User: I'd like to learn which surface of this target a nanobody covers, and what makes a design better against it. The target is a bacterial STAS domain-containing protein, and the sequences, numbered straight along each chain, are these.
Target: MIERSADRLNVSGAMVMDNARVLLGEGCAQMTKGDVVFDLSAVAEADSSAVAVMLGWLRHAVRIGAKVSFSGVPAGVLSLAELYGITALLPQA
Starting nanobody: QVQLQESGGGLVQPGGSLRLSCTASESIDDGFSLGWYRQISGKERELVARILIIIDKTDYSDSVKGRFTITRDNTKNTVYLQMNSLKRGDTAVYYCNALSLSGLGPEQIWGQGTQVTVSS

Predicted complex (target, then binder):
Amino acid sequence: MIERSADRLNVSGAMVMDNARVLLGEGCAQMTKGDVVFDLSAVAEADSSAVAVMLGWLRHAVRIGAKVSFSGVPAGVLSLAELYGITALLPQA
Amino acid sequence: QVQLQESGGGLVQPGGSLRLSCTASESIDDGFSLGWYRQISGKERELVARILIIIDKTDYSDSVKGRFTITRDNTKNTVYLQMNSLKRGDTAVYYCNALSLSGLGPEQIWGQGTQVTVSS
Repeated sequence: MIERSADRLNVSGAMVMDNARVLLGEGCAQMTKGDVVFDLSAVAEADSSAVAVMLGWLRHAVRIGAKVSFSGVPAGVLSLAELYGITALLPQA
Repeated sequence: QVQLQESGGGLVQPGGSLRLSCTASESIDDGFSLGWYRQISGKERELVARILIIIDKTDYSDSVKGRFTITRDNTKNTVYLQMNSLKRGDTAVYYCNALSLSGLGPEQIWGQGTQVTVSS
């Protein structure tokens, strides 16, 4: 679930394969030009699809001229990003 | 499924130059990164240089900065590694690598590797 407050998109619940497509769509639909922060501190569960969703949000941001960053990223997701060698693509706020 | 084909490896003297190329079997314009890793004998595979395609940023390991240059030709689905001022310590198998998305999440794709030997 994604709820926007000003320039923050607050992500809660799970980021897993079963909901990855929905989360991607919700984040992209609520994204606007300018600076946007995805706050992942309320994410309770995540698998490798979380990295895929975050990369998808980045791709959309580049297309529309938004600048995204992430806060509260779960340690497991950061470890997966490091394993894939893409931590530099996921700037933290 | 995308496949990567490397070429351009060989034997060169210290101070010499080589140009590696890596051609993808399909367009990777939707990809996230494309670049080069190397494996020095007895060591783990390490980053050499890559283009973070989505953000148009180039990333080099400290050991090659100023000597190696990575470039991309989108019309040929090809990335090049120009290696100048080669040292014996650059001797390794060089692997092309791409990061893309699949139905199961992020996917790394590796080429077969090409040997670079720097020896007098």

Reply: The surface is mostly greasy. On the target, V51, A52, L55 and L58 form one stretch, with the charged R59 beside them, and Y84, G85, I86 and L89 form another. The nanobody's CDR1 brings F32 to L55, R59 and L89, while the backbone of D30 hydrogen-bonds to R59. From CDR2, L52, I54 and I55 lie over L89, and the R50 side chain hydrogen-bonds to the backbone of G85. From CDR3, L99 meets I86, L101 meets A52 and L55, and P106 meets V51, A52 and Y84. Every structure here, and every verdict of stronger, weaker or unchanged, is a computational estimate, not a measurement.

User: Start with CDR1, then: D30Y/F32Y. D30 has that backbone bond to R59, and F32 rests on L55, R59 and L89. If this mutant were built, is it predicted to beat the starting design?

Reply: Probably not; it is predicted to fall short. The model can't settle on a placement for either tyrosine, so there are no new contacts to read, and the contacts don't explain which mutation matters. The starting design remains the best design so far.

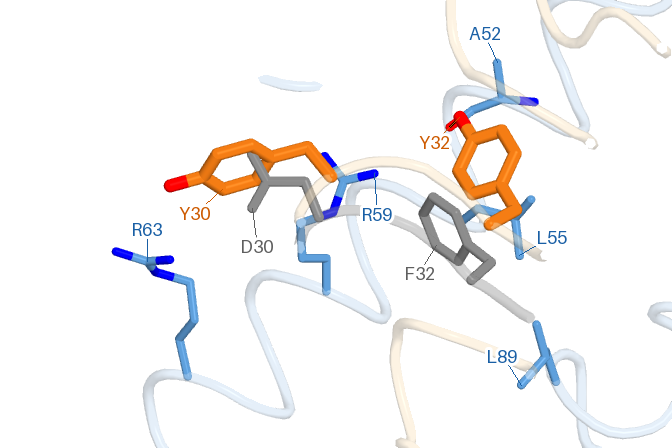
Close-up of D30Y/F32Y near A52, L55, R59, R63 and L89 of the target, with the old side chains in gray, the new ones orange and the target's residues blue. Throughout, dashed lines are the polar contacts of just the one model drawn; only those that persist from model to model count as bonds in the text.

User: Next, I53V/P106L. I53, in CDR2, has no steady contact with the target; P106, in CDR3, sits against V51, A52 and Y84. Is that predicted to be a better or a worse binder?

Reply: A better binder, by prediction. L106 now lies against V51, L55 and Y84, while V53 still touches nothing steadily. Leucine's longer, flexible greasy side chain probably suits this nonpolar patch, though the two mutations were made together. Q108 loses its hydrogen bond to the backbone of Y84. Both mutations carry forward into the best design so far.

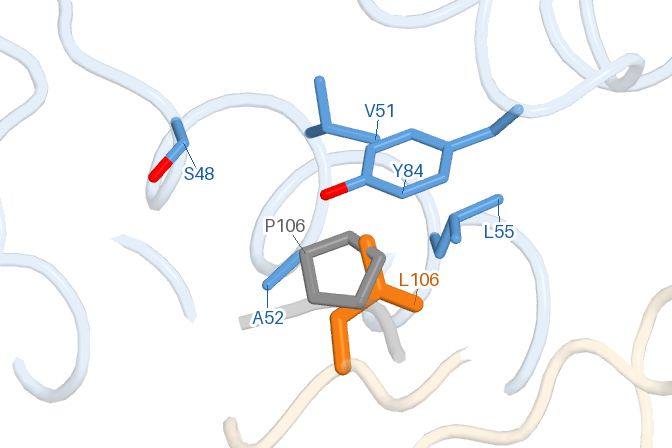
Close-up of P106L near S48, V51, A52, L55 and Y84 of the target.

User: What about L104M/L106M? L104, also in CDR3, nestles among A20, R21, L24, A52 and V53; L106 we've just met. Does the pair sacrifice predicted binding strength?

Reply: No, predicted strength is preserved, so the best design so far stays as it is. M104 keeps all its neighbours but A52, and M106 keeps its own and adds A52. Methionine is also nonpolar and similar in size to leucine, which probably explains the tie.

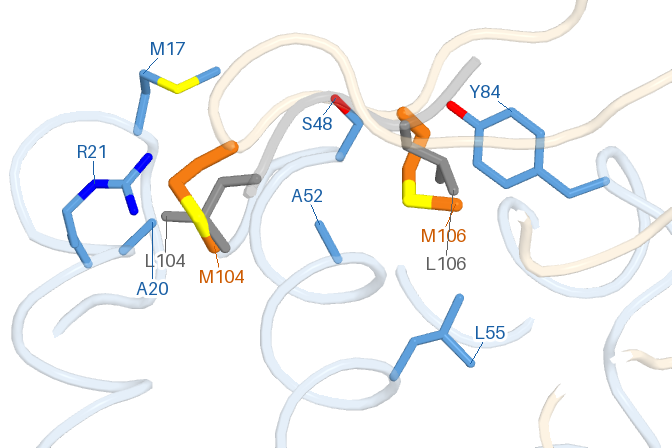
Close-up of L104M/L106M near M17, A20, R21, S48, A52, L55 and Y84 of the target.

User: Now CDR2, with I54W/I55Y. I54 touches L58, R59, V62 and L89, and I55 touches L89. True or false: this mutant is predicted to be a weaker binder.

Reply: True, and by a large margin in the prediction. Neither aromatic residue gets a placement the model trusts. The likely trouble is bulk, with two large rings replacing two medium-sized side chains, but that is only an inference. The best design so far is unchanged.

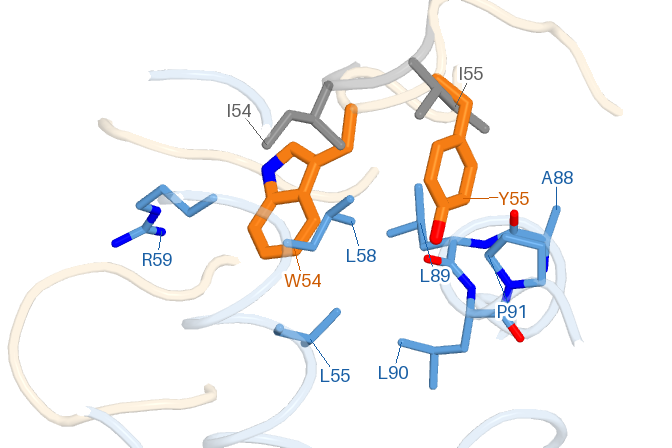
Close-up of I54W/I55Y, laid onto the earlier design's pose, near L55, L58, R59, A88, L89, L90 and P91 of the target.

User: Then R50H/K57M, also in CDR2. R50 lies against G85 and hydrogen-bonds to its backbone; K57 only grazes A88. Is the mutant predicted to retain, exceed or fall short of the best design so far?

Reply: It retains it, by prediction, and the best design so far stays put. H50 still rests on G85 but loses the hydrogen bond, and M57 touches nothing steadily. That bond is probably not decisive in this pose, unless K57M is hiding a cost.

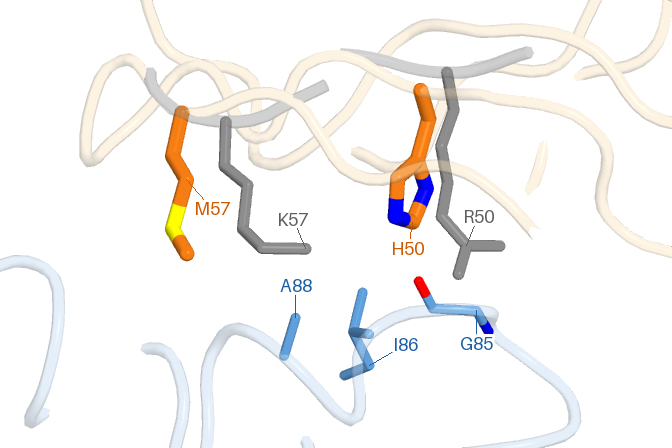
Close-up of R50H/K57M near G85, I86 and A88 of the target.

User: Back in CDR3, L101V/L106P. L101 rests on A52, L55 and R59, and its backbone hydrogen-bonds to R59. L106 covers V51, L55 and Y84. Should this mutant go into an affinity-maturation round?

Reply: No; it is predicted to undermine binding. V101 keeps A52 and L55 but loses R59, including the backbone bond. P106 returns to V51, A52 and Y84, and L104 lets go of R21 and L24. Less greasy side chain at both positions is a plausible reason, but the mutant can't say which mutation costs more. The best design so far keeps both leucines.

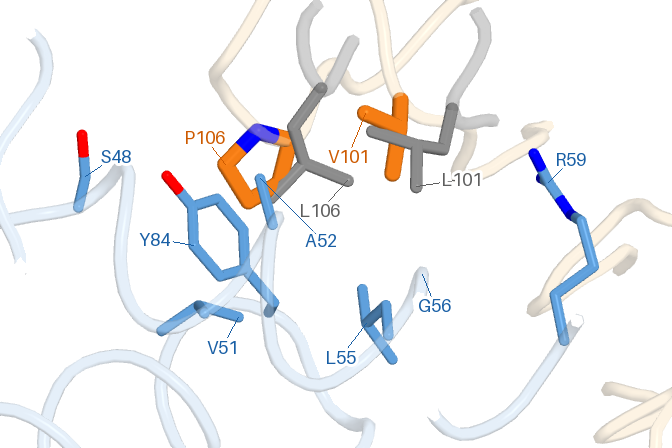
Close-up of L101V/L106P near S48, V51, A52, L55, G56, R59 and Y84 of the target.

User: Consider L99D/L104Y. L99 lies on Y84 and I86, and L104 sits among A20, R21, L24, A52 and V53. Would it be predicted to beat the best design so far?

Reply: Probably not; it is predicted to fall far short. Neither new side chain can be placed with any certainty. A negative charge where leucine met greasy neighbours is a likely problem, though L104Y may share the blame. Nothing is carried forward.

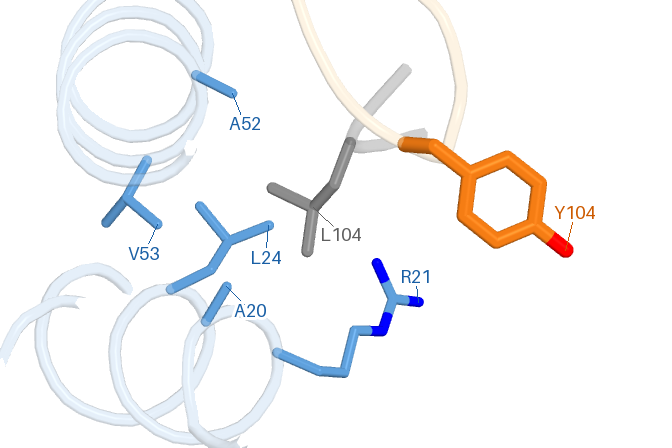
Close-up of L104Y, laid onto the earlier design's pose, near A20, R21, L24, A52 and V53 of the target.

User: And L99I/L106K? The old residues are the leucine on Y84 and I86, and the one on V51, L55 and Y84. A better or a worse binder, by prediction?

Reply: A much worse one, by prediction. Again the model offers no placement it trusts. Lysine's positive charge probably sits badly against V51 and L55, but L99I came with it, so its share is unknown. The best design so far holds.

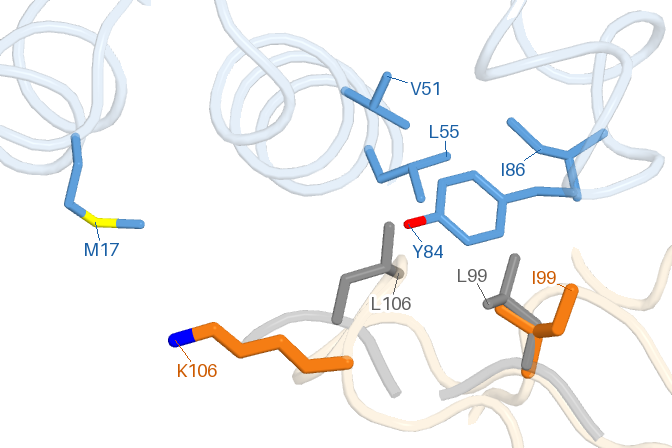
Close-up of L99I/L106K, laid onto the earlier design's pose, near M17, V51, L55, Y84 and I86 of the target.

User: What of F32E/I54L? F32 rests on L55, R59 and L89; I54 on L58, R59, V62 and L89. Is predicted strength sacrificed?

Reply: Yes, it is predicted to be weaker. E32 gains a salt bridge with R59 and still meets L55, but both new residues lose L89, and L101 loses L55 and its backbone bond to R59. One new charge pair probably doesn't repay that lost greasy contact. The best design so far stands.

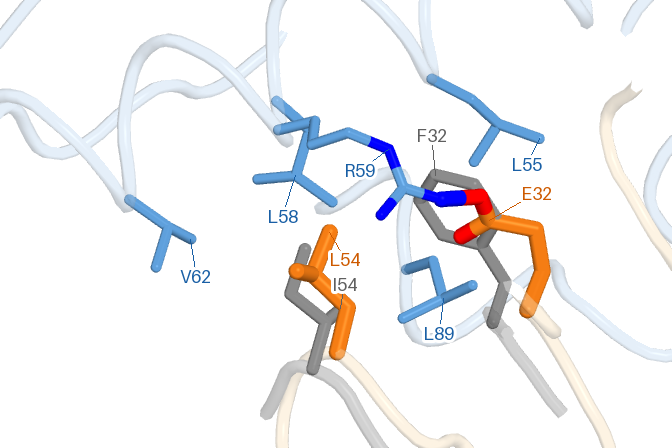
Close-up of F32E/I54L near L55, L58, R59, V62 and L89 of the target.

User: Try three at once: F32Y/S33V/L101V. F32 and L101 have the contacts we've covered, and S33 just brushes I86. True or false: it is predicted to be a weaker binder.

Reply: False; it is predicted to be a stronger one. The whole pose shifts. Y32 loses steady contact and V101 keeps only L55, but V33 now rests on I86. R50 moves its hydrogen bond from the backbone of G85 to that of Y84 and also meets L89. Swapping a polar serine for a greasy valine beside I86 is a likely contributor, though nothing isolates it. All three mutations join the best design so far.

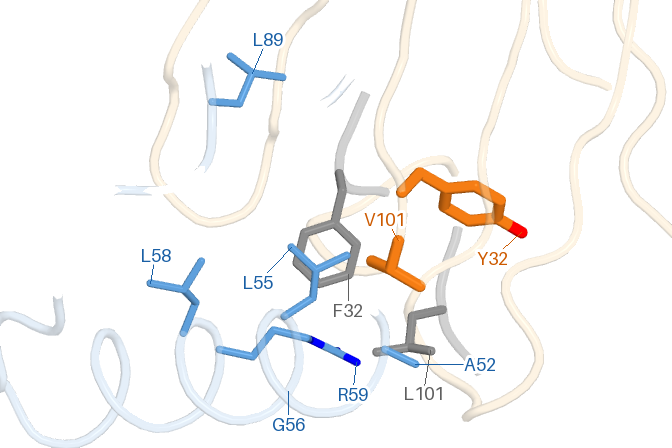
Close-up of F32Y/L101V near A52, L55, G56, L58, R59 and L89 of the target.

User: Now V33T/G103T. V33 rests on I86, and G103, in CDR3, only skims A52. Retain, exceed or fall short, by prediction?

Reply: It falls far short, by prediction. T33 merely skims I86 and L89, and T103 skims M17. Threonine is about valine's size but polar, so lost greasy contact at I86 is a reasonable suspicion, with G103T as a possible accomplice. The best design so far keeps V33 and G103.

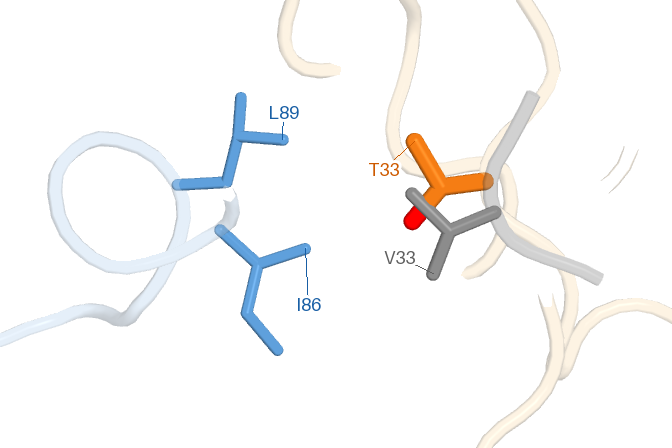
Close-up of V33T near I86 and L89 of the target.

User: Further along CDR3, G105K/Q108N. G105 has no steady contact, and Q108 lies against Y84. Does this one deserve a place in the affinity-maturation round?

Reply: Yes; it is predicted to boost binding. Oddly, K105 still touches nothing steadily and N108 only skims Y84, while I55 picks up L58. These contacts don't really explain the gain. Both mutations carry forward.

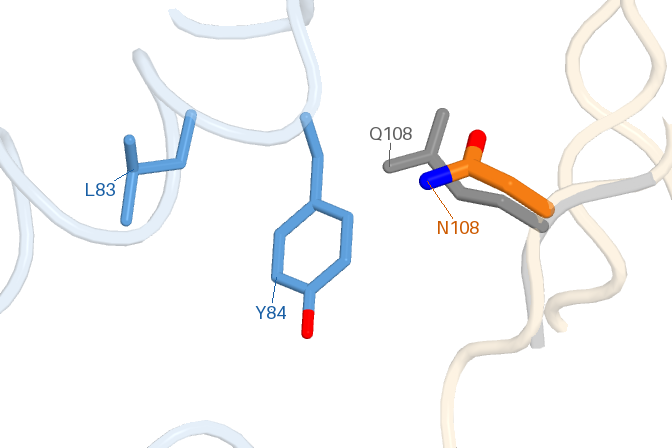
Close-up of Q108N near L83 and Y84 of the target.

User: Next, L34I/I54L/L104F. L34, in CDR1, has no steady contact. In the current pose I54 meets L55, L58 and R59, and L104 meets A20 and R21. Is the mutant predicted to win?

Reply: Probably not; it is predicted to fall short. F104 actually touches more: M17, A20, R21, L24, A52 and V53. But L54 loses L55, as does V101, and R50 loses L89. The larger ring may gain its contacts at its neighbours' expense. The best design so far is unchanged.

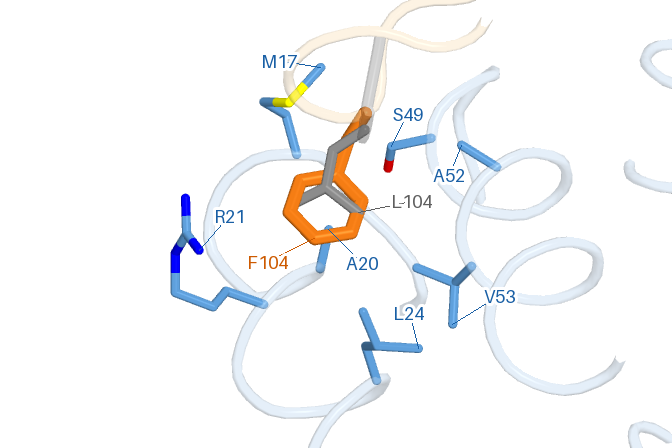
Close-up of L104F near M17, A20, R21, L24, S49, A52 and V53 of the target.

User: And the same without L34I, so just I54L/L104F, from the same old contacts? Better or worse, by prediction?

Reply: Still worse, by prediction. F104 finds the same six neighbours, and L54, V101 and R50 show the same losses. D29 even gains a salt bridge with R59, and K105 reaches M17. So L34I isn't needed for the shortfall, but I54L and L104F remain entangled. Neither is kept.

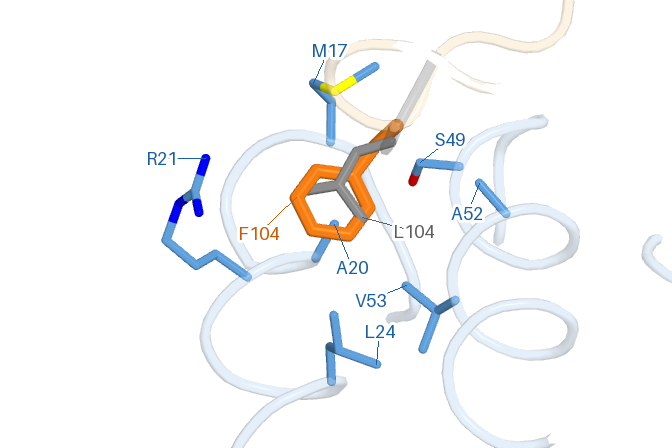
Close-up of L104F in the I54L/L104F mutant, near M17, A20, R21, L24, S49, A52 and V53 of the target.

User: How about L99G/G103L/L104A? L99 rests on Y84, G103 skims A52, and L104 meets A20 and R21. Does predicted strength suffer?

Reply: Yes, heavily, by prediction. L103 does settle on A20, S49 and A52, but G99 and A104 touch nothing steadily, and L106 loses V51. Trimming two large greasy side chains probably costs more than one new leucine returns. The best design so far stays.

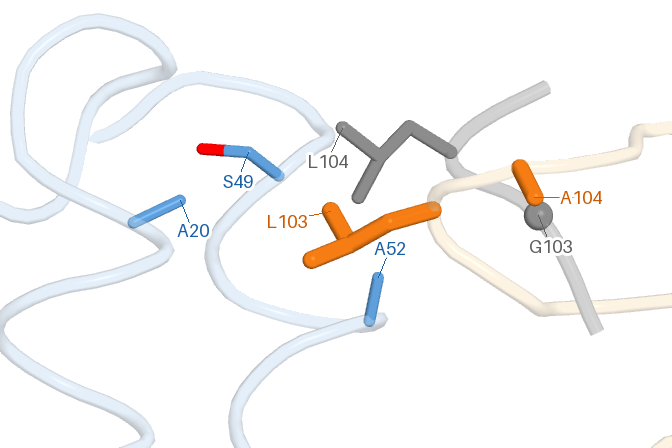
Close-up of G103L/L104A, with the old binder laid onto the new pose, near A20, S49 and A52 of the target.

User: Then G31I/I54L. G31, in CDR1, just skims R59, and I54 meets L55, L58 and R59. True or false: predicted to be weaker?

Reply: True, it is predicted to be weaker. I31 still only skims R59, and L54 loses L55. The pose shifts: Y32 gains L55, but V33 leaves I86, and R50 gives up both L89 and its bond to the backbone of Y84. Those losses plausibly matter, whichever mutation causes them. The best design so far is kept.

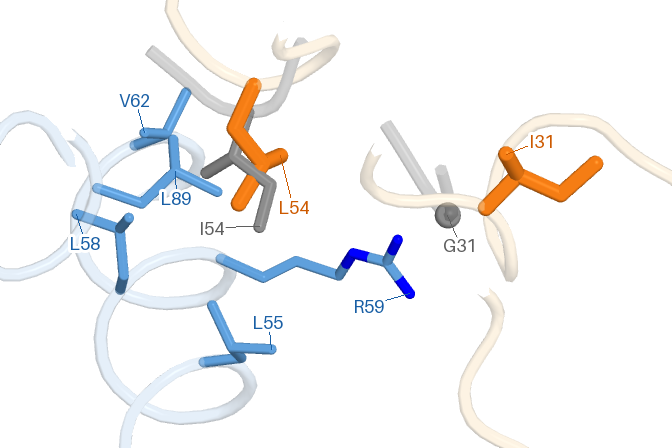
Close-up of G31I/I54L near L55, L58, R59, V62 and L89 of the target.

User: And L34I/I54L, with L34 touching nothing steadily and I54 placed as before? Retain, exceed or fall short, by prediction?

Reply: It falls far short, by prediction. L54 swaps L55 for V62, V33 gains L89 and R50 loses it, while I34 stays out of contact. Such modest changes don't explain so large a drop. The best design so far is unchanged.

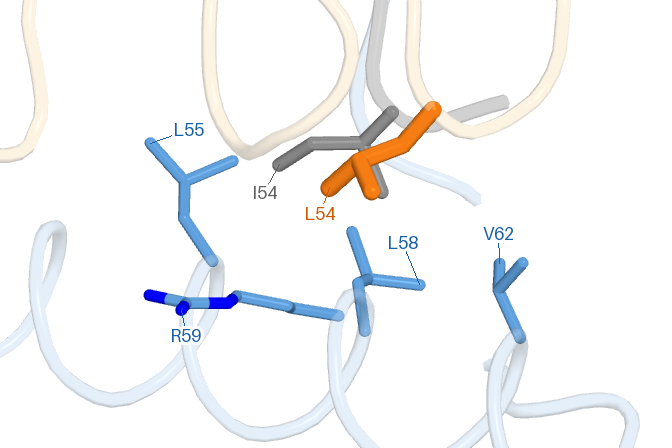
Close-up of I54L near L55, L58, R59 and V62 of the target.

User: Which design does that leave on top?

Reply: The one carrying I53V/P106L, F32Y/S33V/L101V and G105K/Q108N, predicted to bind far better than the starting design.
Final design: QVQLQESGGGLVQPGGSLRLSCTASESIDDGYVLGWYRQISGKERELVARILVIIDKTDYSDSVKGRFTITRDNTKNTVYLQMNSLKRGDTAVYYCNALSVSGLKLENIWGQGTQVTVSS

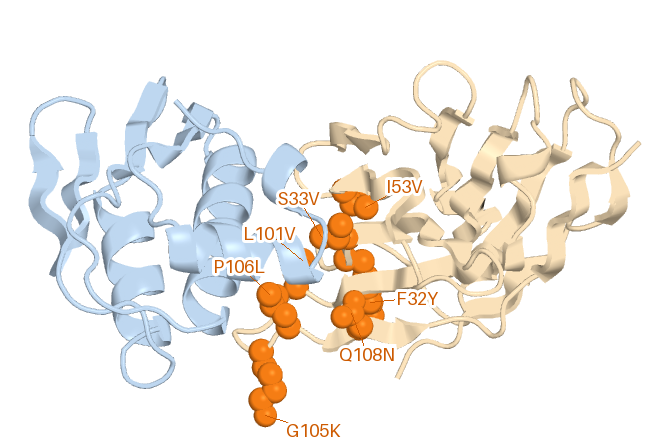
The whole final complex, target in pale blue and nanobody in pale orange, with the side chains that differ from the start shown as orange spheres.

User: So what does this target want from a binder?

Reply: The predictions favor greasy, well-sized side chains at a few positions. In CDR3, keep leucine at 106 against V51, A52 and Y84; methionine looks tolerable, while proline and lysine appear only in weaker company. Keep leucine at 99 on Y84, since aspartate, isoleucine and glycine each came with a large predicted loss, though never alone. At 104, by A20 and R21, leucine or methionine looks suitable; phenylalanine's extra contacts brought no gain.

In CDR2, hold isoleucine at 54 over L55, L58 and R59. Every mutant with I54L is predicted to be weaker, but always with a partner mutation. R50 can bond to the target's backbone, yet histidine matched it in the earlier pose. In CDR1, valine at 33 suits I86 better than a polar residue seems to. Position 32 is less clear: tyrosine appears in both a weaker and a stronger mutant.

Avoid putting charge against the greasy patch, trimming its leucines, or crowding CDR2 with large rings. And don't judge by contacts alone: G105K/Q108N is predicted to help without showing why.